Substitutions in a minibinder against a TlpA family disulfide reductase

The starting design was a helical minibinder of 63 residues, modelled against a TlpA family protein disulfide reductase from a Betaproteobacteria bacterium.

Target: MRPLALAFAAAFLAACSPPLAERASLPRWQGESLADGTVLRFEASEGLVLVNVWATWCEPCRREMPSLEAAHRALAPKGIRVVGINIDRDALLAREHLRKLGLTFPNLSDPAQAIAREALGVAKLPTTIAIGRDGRVRWREESARDWSEPSRLAMIERSEAGGAP

Starting design: MKEETKKELKKLIKKFKGFEIEGPGGSQSNFESFLAFLKTDEKDKKLAEEHEEELKEIFEEEQ

Here is the predicted structure of the unmutated complex.
């Protein structure tokens, strides 16, 4: 009798897959740009994207952001982008923070946390997520880092090719 | 503070506690981070400045 094996197979299929890959085509989210308030749509297909989720009230978030800017500038010629997702309730505070630090990488406003929590499943700040051109998460980092360190830049570049960090 | 204000505060605490903040410290840094979160809004900043001890009590009681 093999009916028990069929029941396990059905239950197994319902529980599979990384949640991010199943919940979001990458990227289908949009938000207001912190630069000018226009609506930006985030669309896949141009290369690896580093998505950094942050808030002005999160000190370790603020501490790492200059290194994210340096990484953005170093990686842009290689087709790799940095995009910030800001969860502050007041986008003007986030915009002023970016201006004060001279940060140029694009940022989206996410005051309802729909992108951060629902699309990306972020529960820790800061979180940086590498997303490939196929829309799949390559890795996530849930700690502040020096993103401009040469070995970390090399690891990020390998992530575009699908290699392990 | 008023009951309506406490009700709204509890919603803010629940929204805030949905994120864990990376840091060396521990539970004290969570309340300090919550105060920083409140201070990003002028009304909530005033609440934090006027009622910090009561806020801490409510913050520590919420799940």
């Amino acid at each position: 009798m093999r009916p028990l094996a069929l029941a396990f197979a059905a239950a197994f299929l319902a529980a599979c897959s990384p949640p991010l890959a199943e919940r979001a085509s990458l990227p289908r989210w949009q938000g207001e740009s912190l630069a000018d308030g226009t609506v930006l749509r985030f669309e896949a297909s141009e290369g690896l994207v580093l998505v950094n989720v942050w808030a002005t009230w999160c000190e370790p978030c603020r501490r790492e952001m200059p290194s994210l800017e340096a990484a953005h500038r170093a990686l842009a010629p290689k087709g790799i982008r940095v995009v910030g997702i800001n969860i502050d309730r007041d986008a003007l505070l986030a915009r002023e923070h970016l201006r004060k630090l001279g940060l140029t990488f694009p940022n989206l406003s996410d005051p309802a946390q729909a992108i951060a929590r629902e699309a990306l499943g972020v529960a820790k700040l800061p979180t940086t997520i590498a997303i490939g051109r196929d829309g799949r998460v390559r890795w996530r980092e849930e700690s502040a880092r020096d993103w401009s360190e040469p070995s970390r830049l090399a690891m990020i570049e390998r992530s575009e090719a699908g290699g392990a960090p | 503070m008023k009951e309506e204000t406490k009700k709204e505060l509890k919603k803010l605490i629940k929204k805030f506690k949905g994120f864990e903040i990376e840091g060396p410290g521990g539970s004290q840094s969570n309340f300090e981070s919550f105060l920083a979160f409140l201070k990003t809004d002028e009304k909530d900043k005033k609440l934090a400045e006027e009622h910090e001890e009561e806020l801490k009590e409510i913050f520590e009681e919420e799940q």

The loop after the binder's first helix lay along the target, with binder E20 and E22 making backbone hydrogen bonds to target A123 and L125. Binder F16, I21, A36 and F37 gathered around target W57, while binder F37, T40 and D44 engaged target R89. All structures and binding effects here are computed estimates that experiments would have to confirm. Each candidate was built on, and compared with, the best design so far, called the template.

The first candidate carried K15I and was expected to bind more strongly than the starting design. In the binder's first helix, K15 had grazed target P111 and Q113, and isoleucine grazed only Q113, so the contacts did not explain the gain. K15I entered the template.

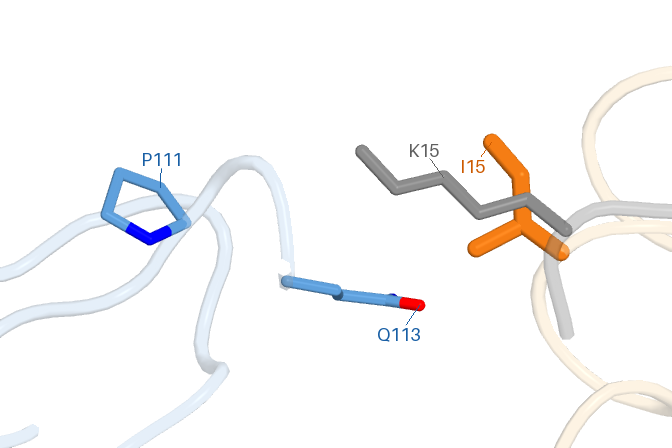
K15I beside target P111 and Q113, with the old side chain gray, the new one orange and target residues blue. Throughout, dashed lines are the polar contacts of just the one model drawn; the text counts only contacts that most of the models share.

L38F sharply reduced predicted binding. The leucine, in the second helix, had only brushed target R89, yet the variant could not be placed reliably on the target. In this setting the larger ring may have disturbed local packing.

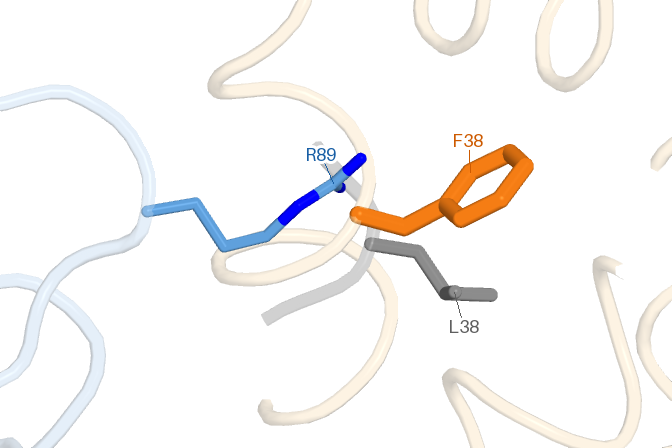
L38F near target R89.

Predicted binding by L12R+G18F+E22F+F37E trailed far behind the template's, and no dependable binding arrangement emerged. Among other changes, it removed binder E22's salt bridge to target R63 and the F37 ring that rested on target W57 and R89. No single substitution could be blamed.

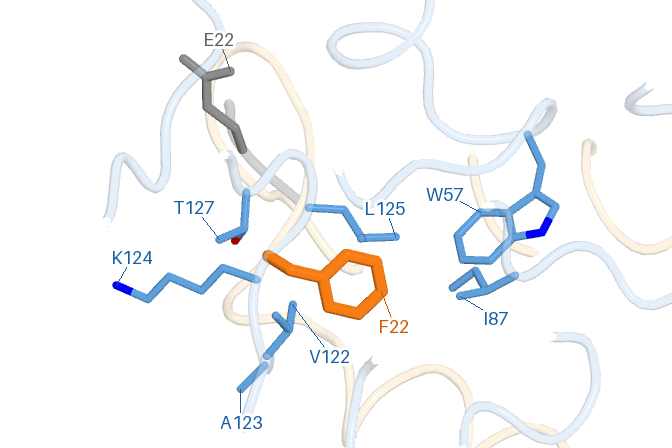
E22F, with the variant laid onto the earlier design's pose, and target W57, I87 and V122 to L125.

For E20Y+E22T+A36W+D41Y, we would expect much weaker binding than the template's. The complex was too uncertain to read. The set altered both loop residues that paired with the target's backbone and put tryptophan where a small alanine had met target W57, so crowding was one possibility.

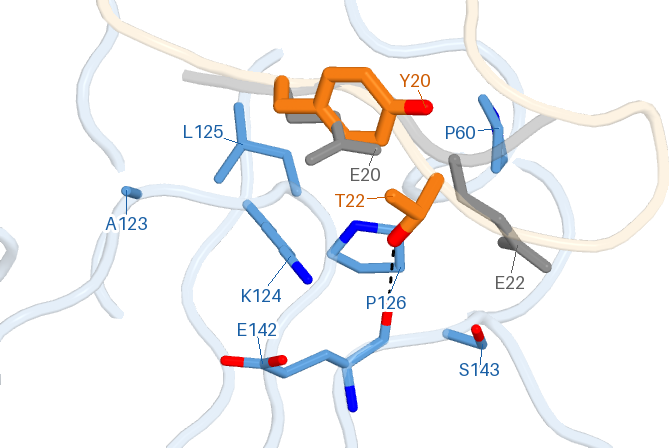
E22T and E20Y with target P60, A123 to P126, E142 and S143.

E20D cut modelled binding severely. Aspartate kept the charge, the backbone hydrogen bonds to target A123 and L125, and the packing against target K124. The contacts gave no reason why a side chain just one carbon shorter should cost so much.

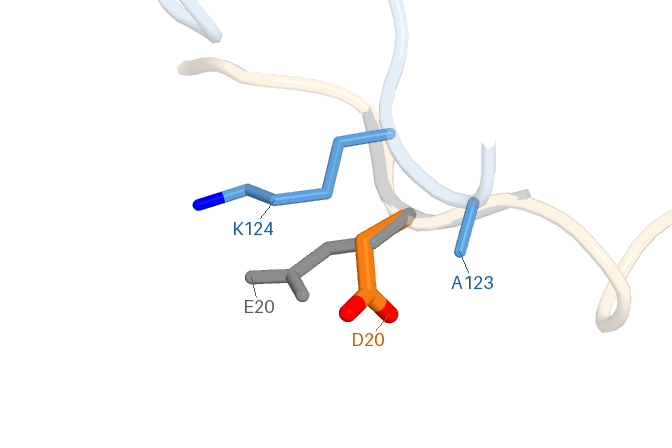
E20D beside target A123 and K124.

Computed binding by F16Y+E22Y+F37Y+L38F fell far short of the template's, with no trustworthy placement. It added hydroxyls to the binder rings touching target W57, removed the acid facing target R63 and included L38F, already costly alone. Their shares could not be separated.

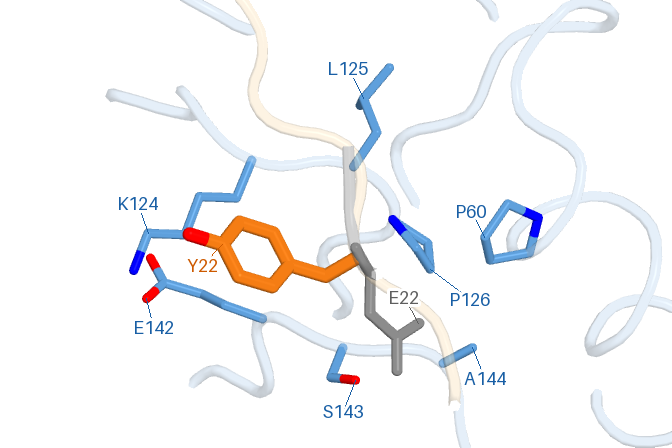
E22Y with target P60, K124 to P126 and E142 to A144.

The E22D variant was expected to bind more weakly than the template. Aspartate retained the backbone hydrogen bond to target L125 and the contacts with target S143 and A144, but lost the packing on target P60 and the salt bridge to R63. The shorter side chain probably lacked reach, and nothing replaced those contacts.

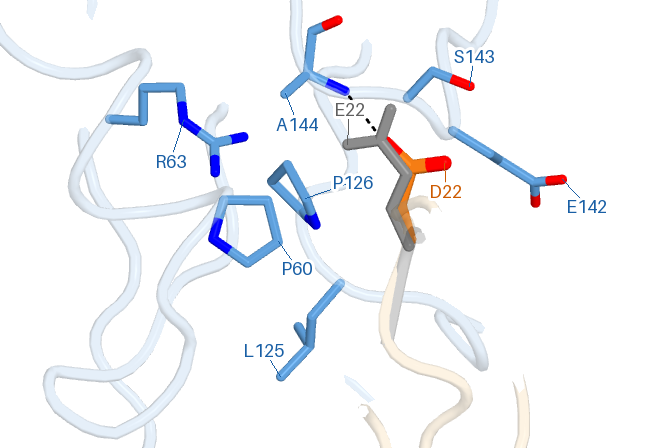
E22D with target P60, R63, L125 and E142 to A144.

F16Y on its own greatly lowered predicted binding. Tyrosine still lay against target W57, as phenylalanine had from the first helix, so no lost contact accounted for this. A hydroxyl is costly to bury without a partner, which may have mattered here.

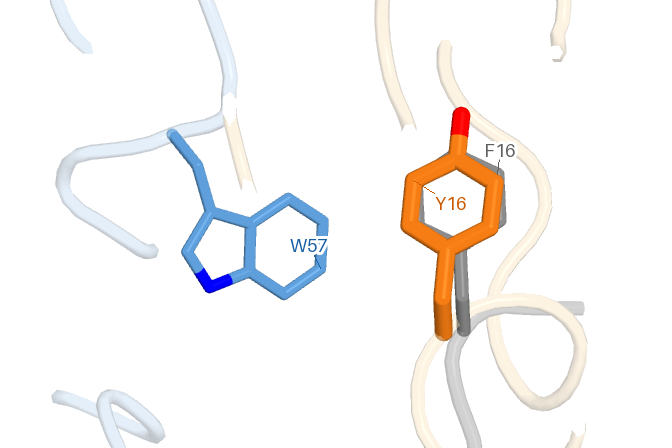
F16Y against target W57.

Modelled binding by F16Y+F19I+E20D+S27M lagged far behind the template's, and its position on the target was unresolved. F16Y and E20D had each been damaging alone. The result therefore said little about isoleucine at loop position 19, or about replacing binder S27, which had no steady target contact.

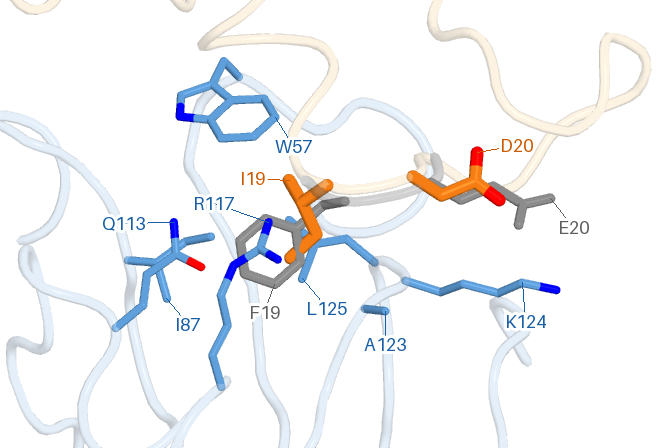
F19I and E20D with target W57, I87, Q113, R117 and A123 to L125.

For F19H, the expectation was far weaker binding than the template's. Binder F19 had nestled among target I87, Q113, R117, V122, A123 and L125, and with histidine no credible complex was found. A smaller, more polar ring was probably a poor match for this largely hydrophobic pocket.

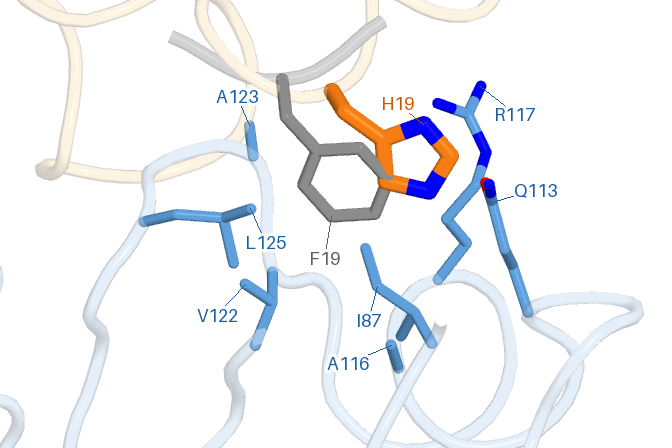
F19H, with the variant laid onto the earlier design's pose, among target I87, Q113, R117, V122, A123 and L125.

E22R boosted predicted binding. Arginine gave up the contacts with target R63, P60 and A144, but kept those with L125 and S143 and packed along K124. Elsewhere, binder Q28 reached target P60, while binder E20 left target K124 and binder I21 left target L125. The salt bridge was thus dispensable, perhaps because a long side chain could find other packing where aspartate could not. E22R joined K15I in the template.

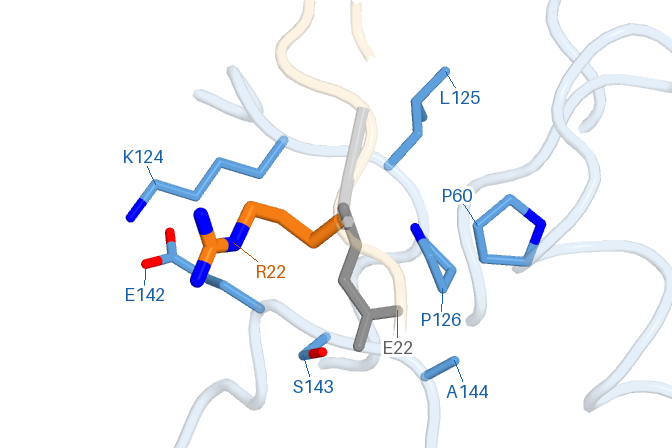
E22R with target P60, K124 to P126 and E142 to A144.

Predicted binding by D44Y was far below the template's. From the third helix, binder D44 had formed a salt bridge with target R89, whereas tyrosine found no lasting contact. Binder F37 also lost R89, and binder A36 lost target W57, suggesting that the charge pair had steadied this whole side of the interface.

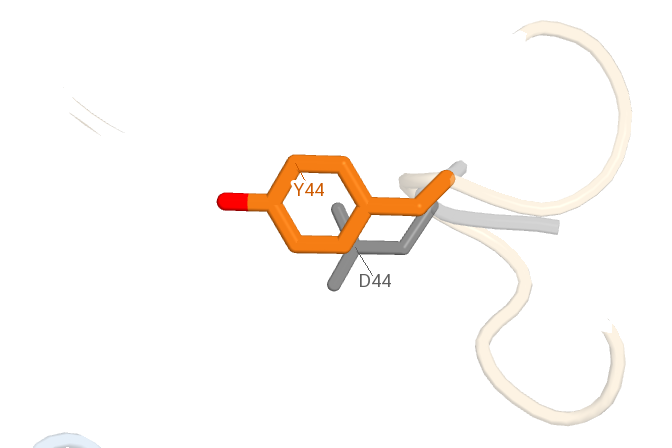
D44Y, with the old binder laid onto the new pose and no target residue close enough to draw.

We would expect I15S+G18W+F19N+F37V to bind much more weakly than the template. It yielded no reliable complex. A polar asparagine in the hydrophobic pocket, bulk at the glycine whose backbone bonded to target R117, and a smaller side chain against target W57 were all plausible causes, but none was isolated.

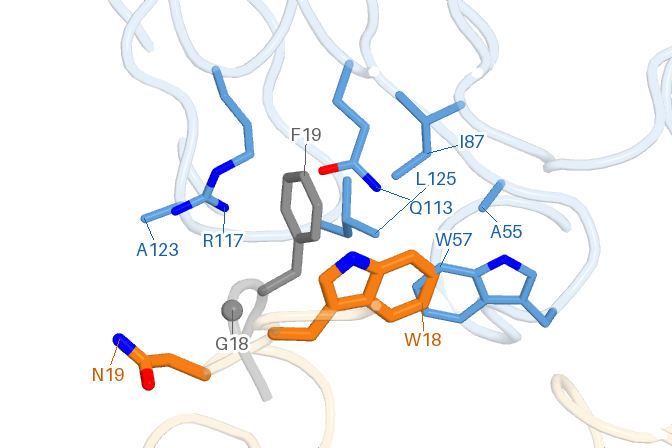
F19N and G18W, with the variant laid onto the earlier design's pose, near target W57, I87, Q113, R117 and L125.

E20L markedly reduced computed binding. Leucine kept the backbone hydrogen bonds and packed on target K124. Binder I21 gained target C58 and L125, and binder P24 gained target A144, although binder Q28 lost target P60. As with E20D, the contacts left the drop unexplained, and added packing did not mean a better design.

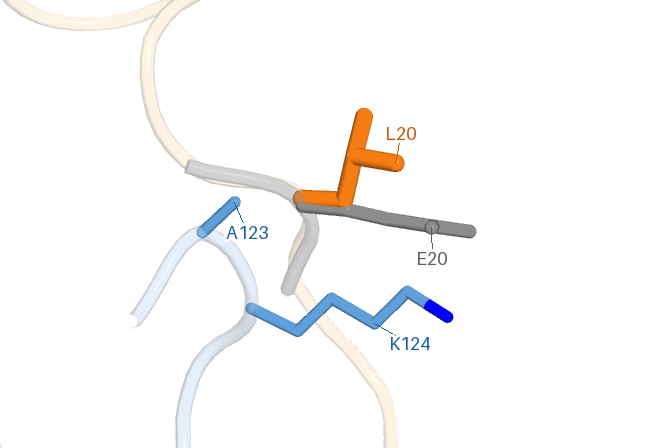
E20L beside target A123 and K124.

Modelled binding by F19Y resembled the template's. Tyrosine preserved the pocket contacts and added a hydrogen bond to target Q113, while binder P24 met target R63. The new bond may only have repaid the cost of taking the hydroxyl out of water. The template kept F19.

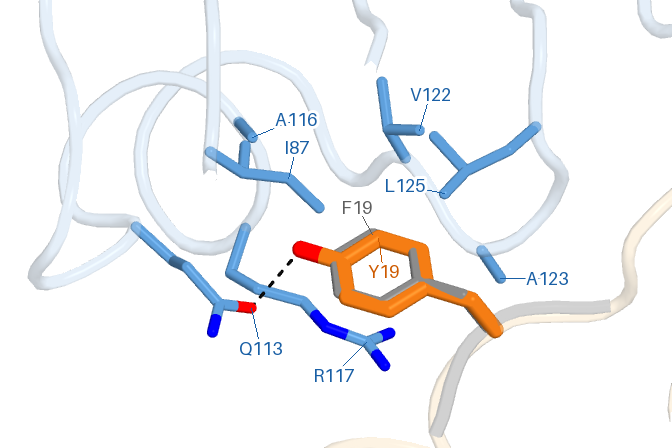
F19Y among target I87, Q113, R117, V122, A123 and L125.

For F19M+A36L+L38F+D44E, predicted binding was stronger than the template's. Flexible, hydrophobic M19 occupied the pocket, losing target Q113 but adding W57 and K124. Binder L36 stayed on target W57, E44 preserved the salt bridge to target R89, and the backbone of binder F38 now bonded to that arginine. Binder L12 and T40 also packed on R89, and binder I21 reached target C58, while binder R22 lost target S143 and T40 lost W57.

No one substitution could take the credit. L38F had been very harmful alone in an earlier template, so its effect appeared to depend on its surroundings. All four were carried forward.

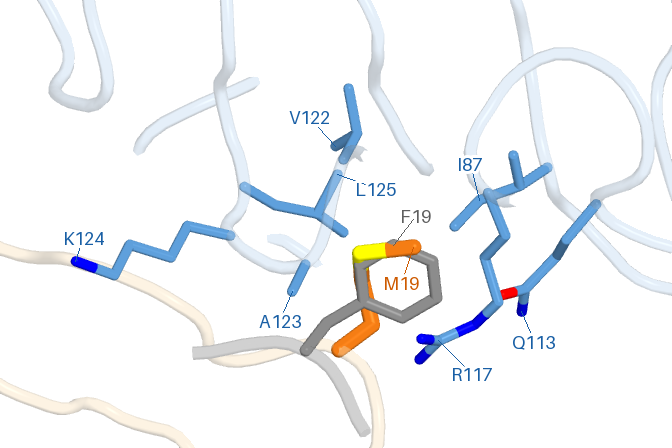
F19M among target I87, Q113, R117 and V122 to L125.

S33D steeply lowered predicted binding. Both serine and aspartate, in the second helix, made only glancing contact with target W57. Binder I21 lost target C58 and binder Q28 lost target P60, though binder E20 regained target K124. A charge at the edge of this hydrophobic cluster may have unsettled it.

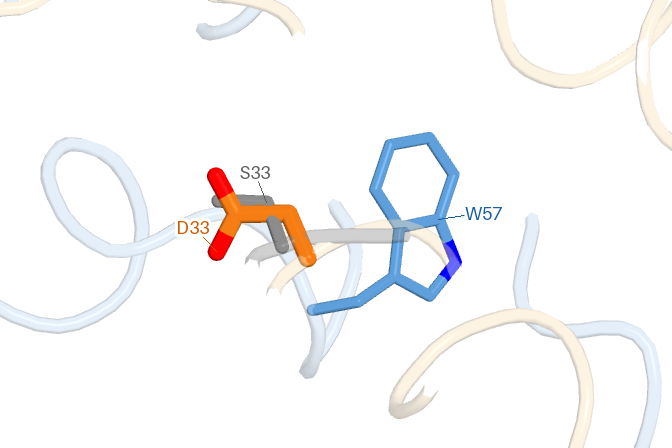
S33D near target W57.

Computed binding by T5V was on par with the template's. Neither threonine nor valine, early in the first helix, held any steady contact with the target, consistent with a neutral result. The substitution was not retained.

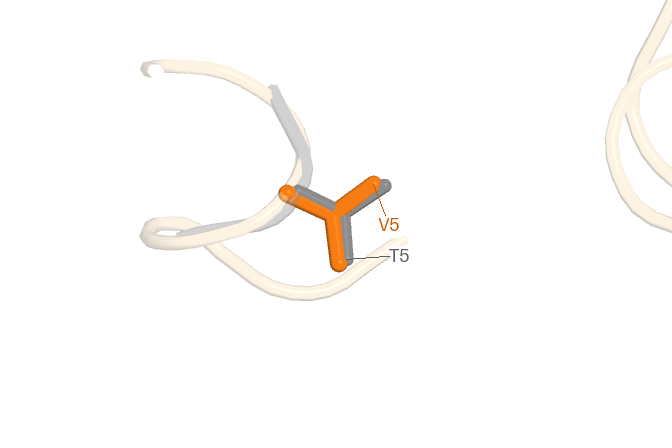
T5V, with no target residue close enough to draw.

The F16L variant was expected to bind far more weakly than the template. With leucine replacing the ring that had lain on target W57, the binder had no well-defined placement. Together with F16Y, this suggested that the site needed a flat aromatic surface without a polar tip.

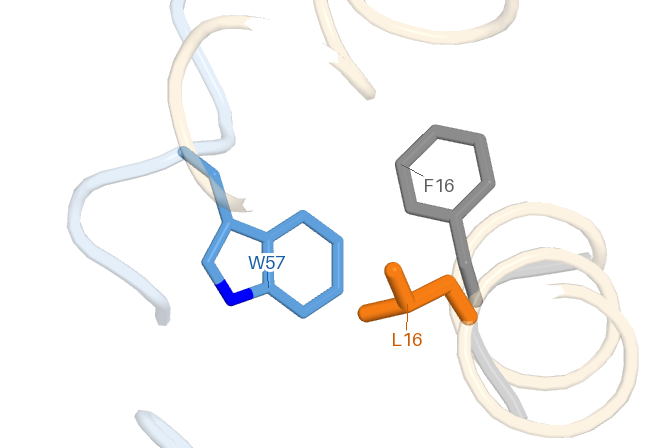
F16L, with the variant laid onto the earlier design's pose, beside target W57.

The best design overall carried K15I+F19M+E22R+A36L+L38F+D44E. Its interface was modelled with confidence, and its predicted binding was far stronger than the starting design's.

Final design: MKEETKKELKKLIKIFKGMEIRGPGGSQSNFESFLLFFKTDEKEKKLAEEHEEELKEIFEEEQ

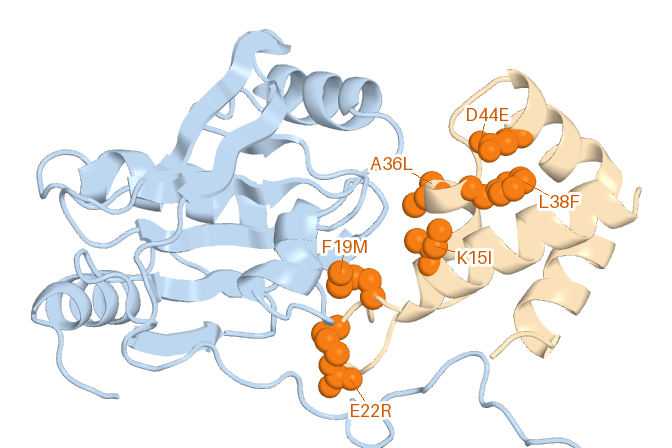
The whole final complex, with the target pale blue, the binder pale orange and side chains that differ from the start as orange spheres.

The predictions favored a binder that surrounded target W57 with hydrophobic side chains at positions 16, 19, 21, 36 and 37, with phenylalanine preferred at 16. The pocket lined by target I87, V122, A123 and L125 suited a sizeable, mostly nonpolar residue at binder position 19: phenylalanine, tyrosine or, alongside other changes, methionine. Backbone bonds from binder 18, 20 and 22 held the loop to target R117, A123 and L125, with glutamate preferred at 20 and arginine at 22. Target R89 called for an acid at binder position 44, supported by contacts from positions 12, 37, 38 and 40.

The predictions disfavored tyrosine or leucine at binder position 16, histidine at 19, aspartate or leucine at 20, aspartate at 22 or 33, and tyrosine in place of the acid at 44. Phenylalanine at 38 was favored only as part of F19M+A36L+L38F+D44E.